Tuning a nanobody against Cerberus

The target is the CTCK domain of Cerberus from Xenopus tropicalis: CKTLPFTQNIVHENCDRMVIQNNLCFGKCISLHVPNQQDRRNTCAHCLPSKFTLNHLALNCTGSNNVVKVVMMVEECACEAHKNN

The starting nanobody, numbered sequentially rather than by an antibody scheme: QVQLVESGGGLVRPGGSLRLSCAASGSTFYLALMGWYRQAPGKQRELVARIIMGGEIKYADSVKGRFTISRDNAKNAVYLQMNSLKPEDTAVYYCNAADMFDLSQHYWGQGTQVTVSS

Predicted structure:
Amino acid sequence: CKTLPFTQNIVHENCDRMVIQNNLCFGKCISLHVPNQQDRRNTCAHCLPSKFTLNHLALNCTGSNNVVKVVMMVEECACEAHKNN
Amino acid sequence: QVQLVESGGGLVRPGGSLRLSCAASGSTFYLALMGWYRQAPGKQRELVARIIMGGEIKYADSVKGRFTISRDNAKNAVYLQMNSLKPEDTAVYYCNAADMFDLSQHYWGQGTQVTVSS
Repeated sequence: CKTLPFTQNIVHENCDRMVIQNNLCFGKCISLHVPNQQDRRNTCAHCLPSKFTLNHLALNCTGSNNVVKVVMMVEECACEAHKNN
Repeated sequence: QVQLVESGGGLVRPGGSLRLSCAASGSTFYLALMGWYRQAPGKQRELVARIIMGGEIKYADSVKGRFTISRDNAKNAVYLQMNSLKPEDTAVYYCNAADMFDLSQHYWGQGTQVTVSS
């Protein structure tokens, strides 16, 4: 379970495009349940963001107001156990 | 286009419990933020609880210790367990979410009524 870098295009109607670098989470996590059978623990792990920051991006837009977008900037990924609810 | 559908509302006596559920569909990316807001008649919509991917949770002070938020990332679902309900918890409860690309752009459900009365 690791970060996967990607180039993110920030697009909004009537605003200049902004390009940033971000990460997605990628890779296998170990699962302890058996598919299609009863599992007493019934637990699966998923590769998810474990550390991130919030980035406030001001876009330059036509018209009277600028647009601000808040983007989750993924820094680390880890396996998170998923519980059956 | 993300769609949010709430369920689990209803009428309950004071001291009772309800569990709200919200399922999101139409998203191909992480829902970085999921949560619950409520609006009583004549009042502004207020945060009840929110949970960020990775597990960080915030509760309104009025519900701490009584309400528990949880999420199922594989199902894109969020839940609100409401215990020790009081008449002042009566409101329409709205599910809310944001994807990782713009947490300031919230998606909203249509709401589910919760009524706490004798």

All structures and outcomes here are computed predictions, and none has been confirmed by experiment.

What does S104T/H106E, in the binder's CDR3 loop, do to the starting design?

Prediction: It is expected to hurt. Binder Ser104 only grazes the target's Val68, Lys69 and Val70, and binder His106 makes no stable contact. The new design cannot be placed reliably on the target, which such light contacts do not explain. The start remains the current lead.

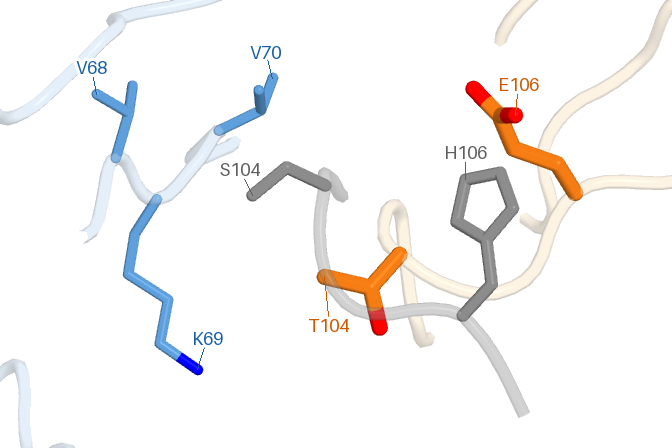
S104T/H106E by target Val68, Lys69 and Val70, with old side chains gray, new ones orange and target residues blue. Only one of the repeated predictions is pictured each time, with dashes for its possible hydrogen bonds; some don't hold up in repeat predictions, and the text doesn't count them.

How does M53L/D102N fare, changing both CDR2 and CDR3?

Prediction: The modelled interface deteriorates, so neither swap stays. Binder Met53 rests against target Pro49, while binder Asp102 forms a salt bridge with target Lys69. Leucine branches where methionine is flexible, and asparagine lacks the negative charge. Either could explain why no dependable pose emerges.

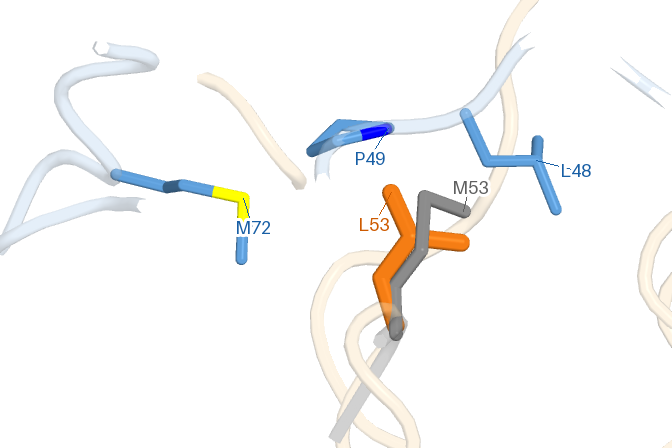
M53L overlaid on the earlier pose, with target Leu48, Pro49 and Met72.

What about G54R/M100Q, in the same loops?

Prediction: This design is more likely to bind, by the model, and becomes the current lead. Unlike glycine, binder Arg54 reaches target Glu80, though it also nears the target's like-charged Lys83. Binder Gln100 loses methionine's contact with target Leu24 but keeps the backbone hydrogen bond to target Met72, which needs no particular side chain. Nearby, binder Met53 gains target Phe52, while binder Tyr30 lets go of target Leu24 and Cys25. Neither swap can be credited alone.

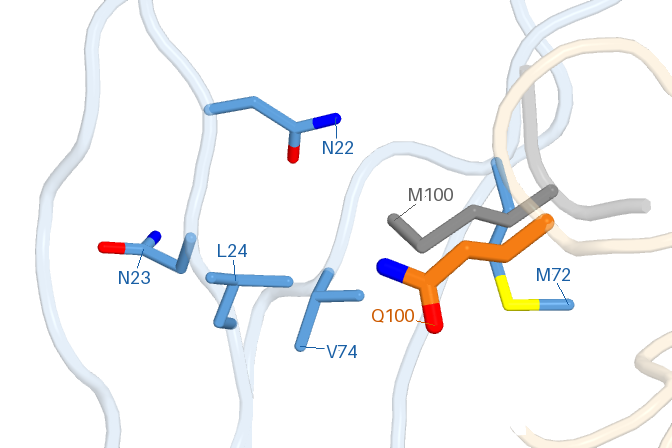
M100Q with target Asn23, Leu24 and Met72.

What happens with I52Y/M53R in CDR2?

Prediction: It is expected to hurt badly, and is dropped. Binder Ile52 and Met53 cover a hydrophobic patch formed by the target's Pro49, Phe52 and Met72. With the swaps, the pose becomes uncertain, perhaps because a bulkier ring or a charge suits that patch poorly.

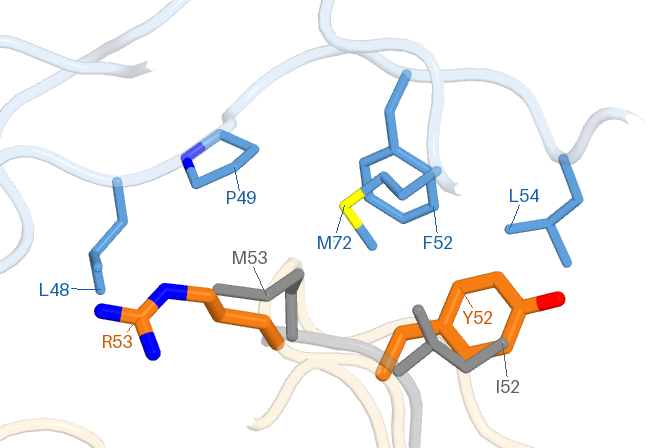
I52Y/M53R overlaid on the earlier pose, with target Pro49, Phe52 and Met72.

How does CDR3 respond to F101V/L103V?

Prediction: The modelled interface deteriorates sharply, and the current lead stands. Binder Phe101 lies against target Phe6 and Leu24, and binder Leu103 against target Val70, to which it also bonds through the backbone. Valine is still hydrophobic but may be too short to fill these spaces, and no convincing complex forms.

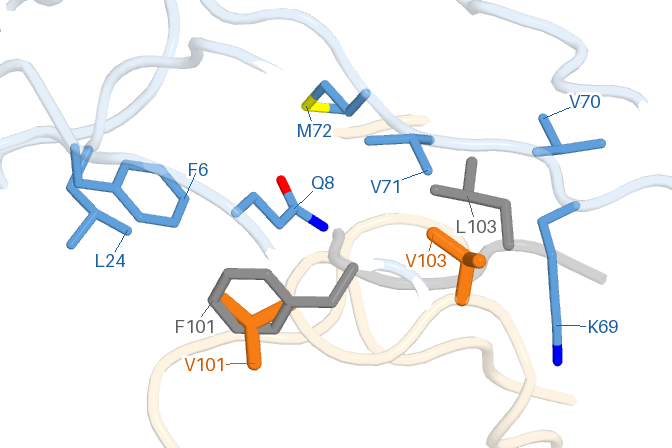
F101V/L103V overlaid on the earlier pose, with target Phe6, Leu24 and Val70.

Where does E56A/D102G, replacing two acidic residues, take the design?

Prediction: Binding becomes far less likely, by the model, and both swaps are discarded. Binder Glu56 in CDR2 has no lasting contact here, whereas binder Asp102 pairs with target Lys69. Glycine removes that charge and may loosen CDR3, a plausible reason the placement turns unreliable.

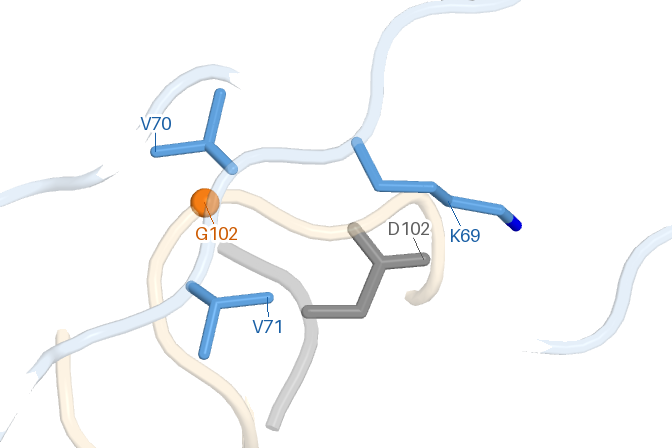
D102G overlaid on the earlier pose, with target Lys69, Val70 and Val71.

What does I52R/S104T bring?

Prediction: The pair is expected to hurt greatly and is not kept. Binder Ile52 meets target Phe52, while binder Ser104 just brushes the target strand around Lys69. No trustworthy pose remains. A charged arginine on a hydrophobic patch is the likelier culprit, though that is not isolated.

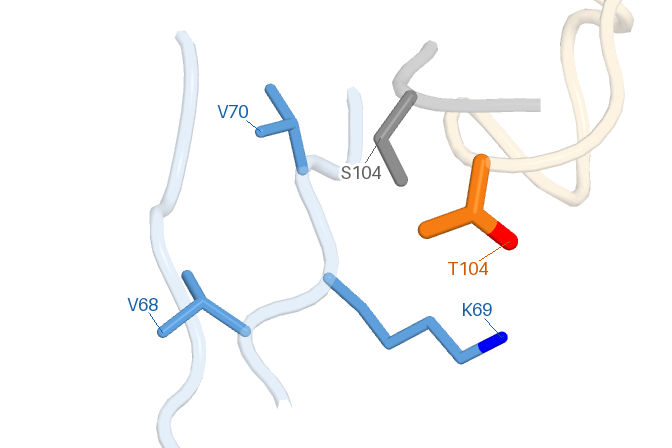
S104T overlaid on the earlier pose, with target Val68, Lys69 and Val70.

And M53F/Q100I, which installs two hydrophobic side chains?

Prediction: By the model, this design is much less likely to bind, so the current lead holds. Binder Met53 and Gln100 both touch target Met72 beforehand, and afterward the pose is unresolved. A rigid ring may not fit where methionine bends, or branched isoleucine may crowd the backbone pairing.

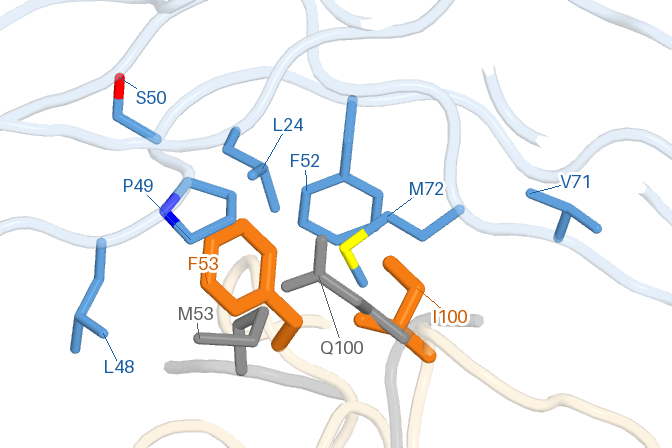
M53F/Q100I overlaid on the earlier pose, with target Pro49, Phe52 and Met72.

What follows from G55S/H106F, in CDR2 and CDR3?

Prediction: The modelled interface improves, making this the current lead. Neither position holds a consistent contact with the target before or after, so the contacts leave the gain unexplained.

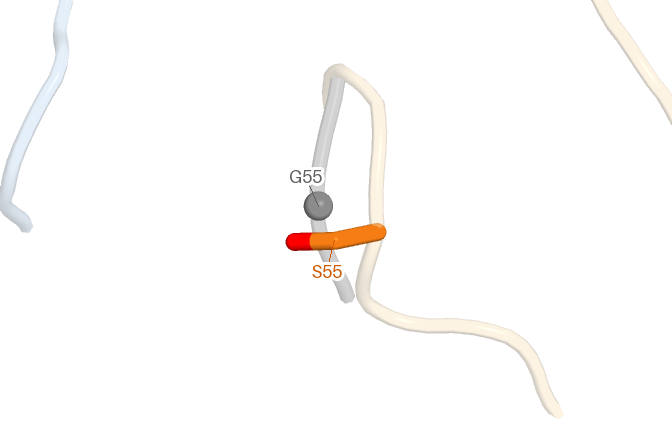
G55S, with no target residue near enough to draw.

How does Y30R/R54L play out across CDR1 and CDR2?

Prediction: It is expected to hurt, and is set aside. Binder Tyr30 leans on target Leu48 and Pro49, but arginine finds no regular partner. Binder Leu54 meets target Glu80 more fully than its predecessor does, which may not make up for the missing aromatic ring.

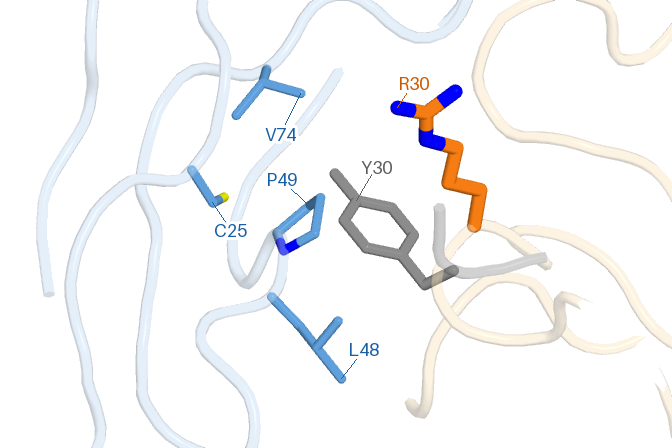
Y30R with target Cys25, Leu48, Pro49 and Val74.

What if those loops carry F29E/R54H?

Prediction: The swaps are expected to help, and both join the current lead. Binder Phe29 skims target Leu24, and its replacement has no stable contact. Binder His54, like the arginine, lightly touches target Glu80, while binder Tyr30 shifts from target Leu48 and Pro49 to Leu24. Less positive charge near target Lys83 might contribute, but the contacts offer no clear explanation.

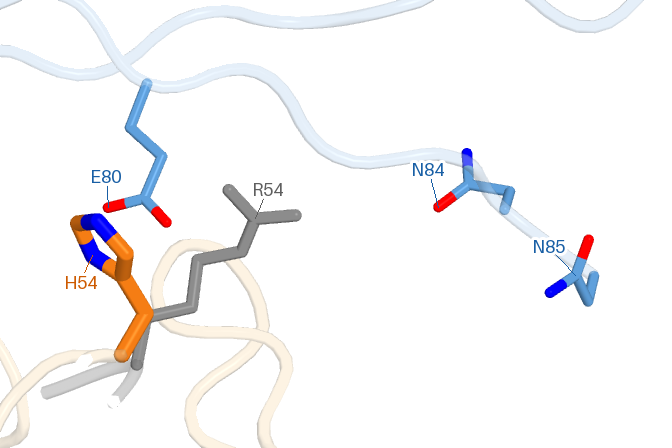
R54H with target Glu80, Asn84 and Asn85.

What is the effect of D99T/S104T in CDR3?

Prediction: Binding is more likely, by the model, and this design takes over as the current lead. Binder position 99 has no persistent contact either way. Binder Thr104, with its extra methyl group, settles against target Lys69 and Val70, which serine only grazes. S104T also appears in two earlier losing designs, so its companion swaps or the surrounding sequence seem to matter.

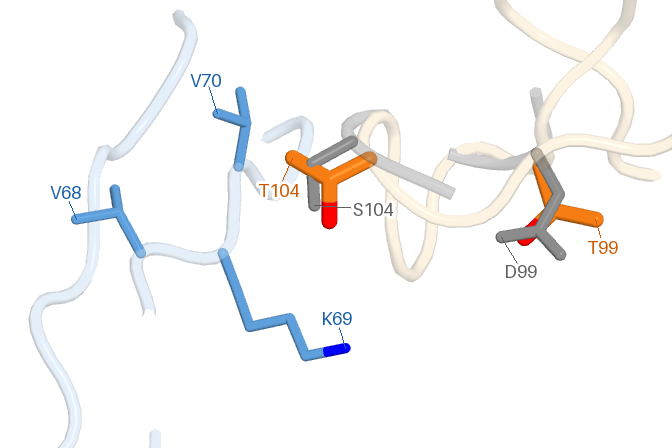
D99T/S104T with target Val68, Lys69 and Val70.

How about A32L/M53W, in CDR1 and CDR2?

Prediction: The modelled interface deteriorates severely, and the swaps are dropped. Binder Ala32 and Met53 both sit against target Met72, with Met53 also reaching target Phe52. Enlarging both probably overfills the space, and the binder can no longer be positioned with confidence.

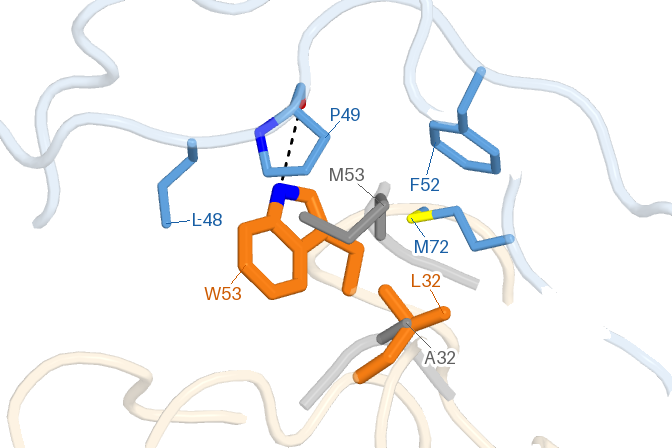
A32L/M53W with target Pro49, Phe52 and Met72.

What comes of Y30W/S55L?

Prediction: This design is less likely to bind, by the model, leaving the current lead in place. Binder Trp30 trades tyrosine's contact with target Leu24 for target Leu48, Pro49 and Met72. Binder Leu55 presses on target Phe52, which serine only skims, as binder Glu56 loses its contact there. Added hydrophobic contact does not guarantee a better fit.

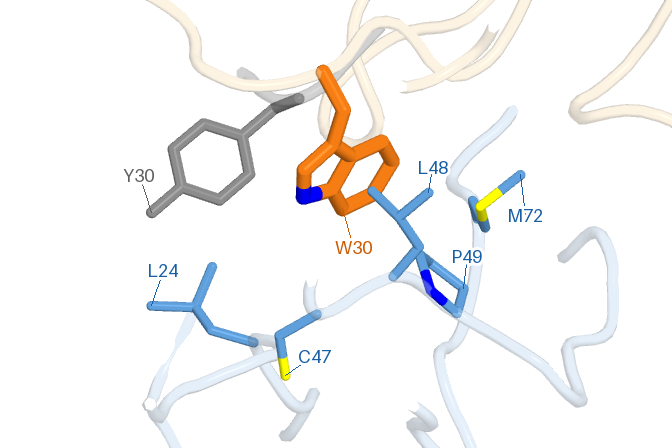
Y30W with target Leu24, Leu48, Pro49 and Met72.

How does the same tryptophan do in Y30W/T104K?

Prediction: The combination is expected to hurt and is not carried forward. Binder Trp30 makes the same trade. Binder Lys104 keeps target Val70, but neither it nor binder Asp102 now nestles against target Lys69, possibly because the two lysines repel.

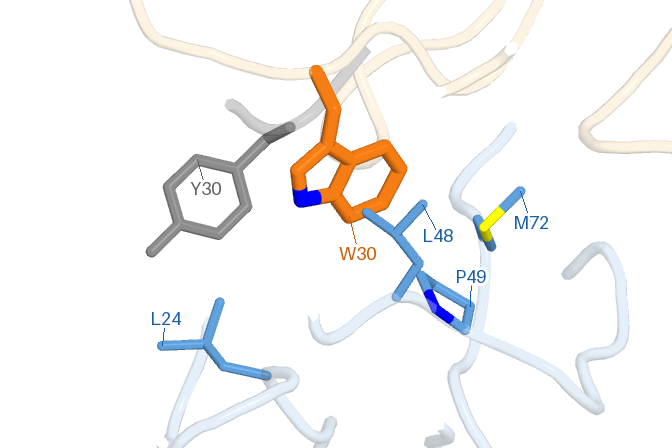
Y30W beside target Leu24, Leu48, Pro49 and Met72.

What does D102S/Q105Y do in CDR3?

Prediction: The modelled interface deteriorates greatly, so the current lead is unchanged. Binder Ser102 cannot form the salt bridge to target Lys69 and merely brushes target Val70, while binder position 105 stays unengaged. Contacts also fall away between binder Ala32 and target Met72, and binder His54 and target Glu80, suggesting a wider shift.

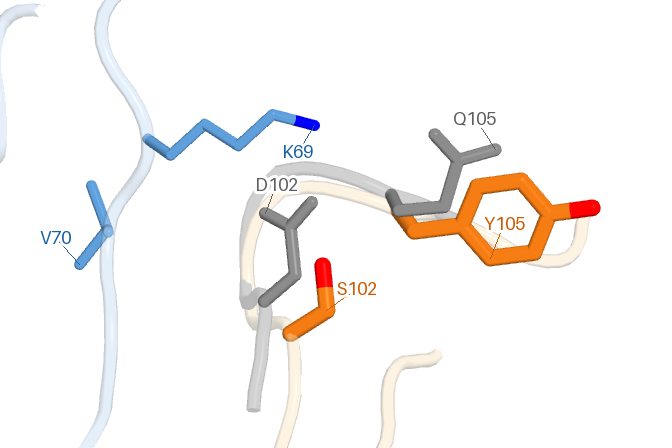
D102S/Q105Y with target Lys69 and Val70.

The best design overall carries F29E/G54H/G55S/D99T/M100Q/S104T/H106F. Its interface is confidently modelled, and it is predicted to be far more likely to bind than the start: QVQLVESGGGLVRPGGSLRLSCAASGSTEYLALMGWYRQAPGKQRELVARIIMHSEIKYADSVKGRFTISRDNAKNAVYLQMNSLKPEDTAVYYCNAATQFDLTQFYWGQGTQVTVSS

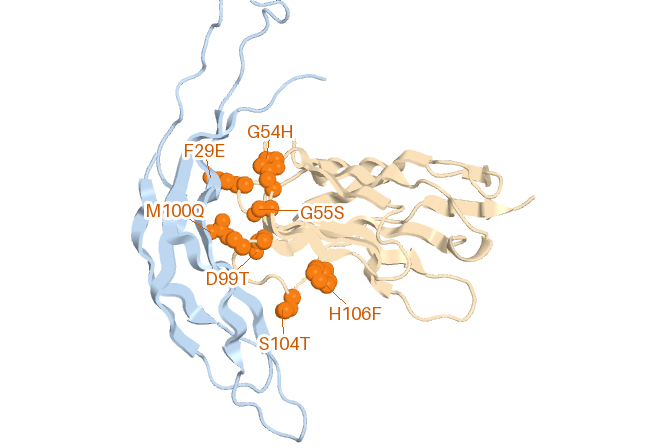
The final complex, with the target pale blue, the binder pale orange and side chains that differ from the start as orange spheres.

So what does this target want? The predictions favor a CDR3 that runs along the target strand from Lys69 to Met72, with backbone hydrogen bonds from binder Gln100 and Leu103. They favor large hydrophobic side chains at binder positions 101 and 103, a compact threonine at 104, and aspartate at 102 facing target Lys69. Every design that removes this aspartate fares worse.

Around the target's Leu24, Phe52 and Met72, the predictions prefer the binder's original Tyr30, small Ala32, aliphatic Ile52 and flexible Met53. At target Glu80, the best design offers polar hydrogen-bonding partners, binder His54 and framework Asn73. Because swaps always come in pairs, each preference is an inference, but the predictions argue against charge or extra bulk at binder positions 52 and 53, shorter side chains at 101 and 103, and positive charge beside target Lys69.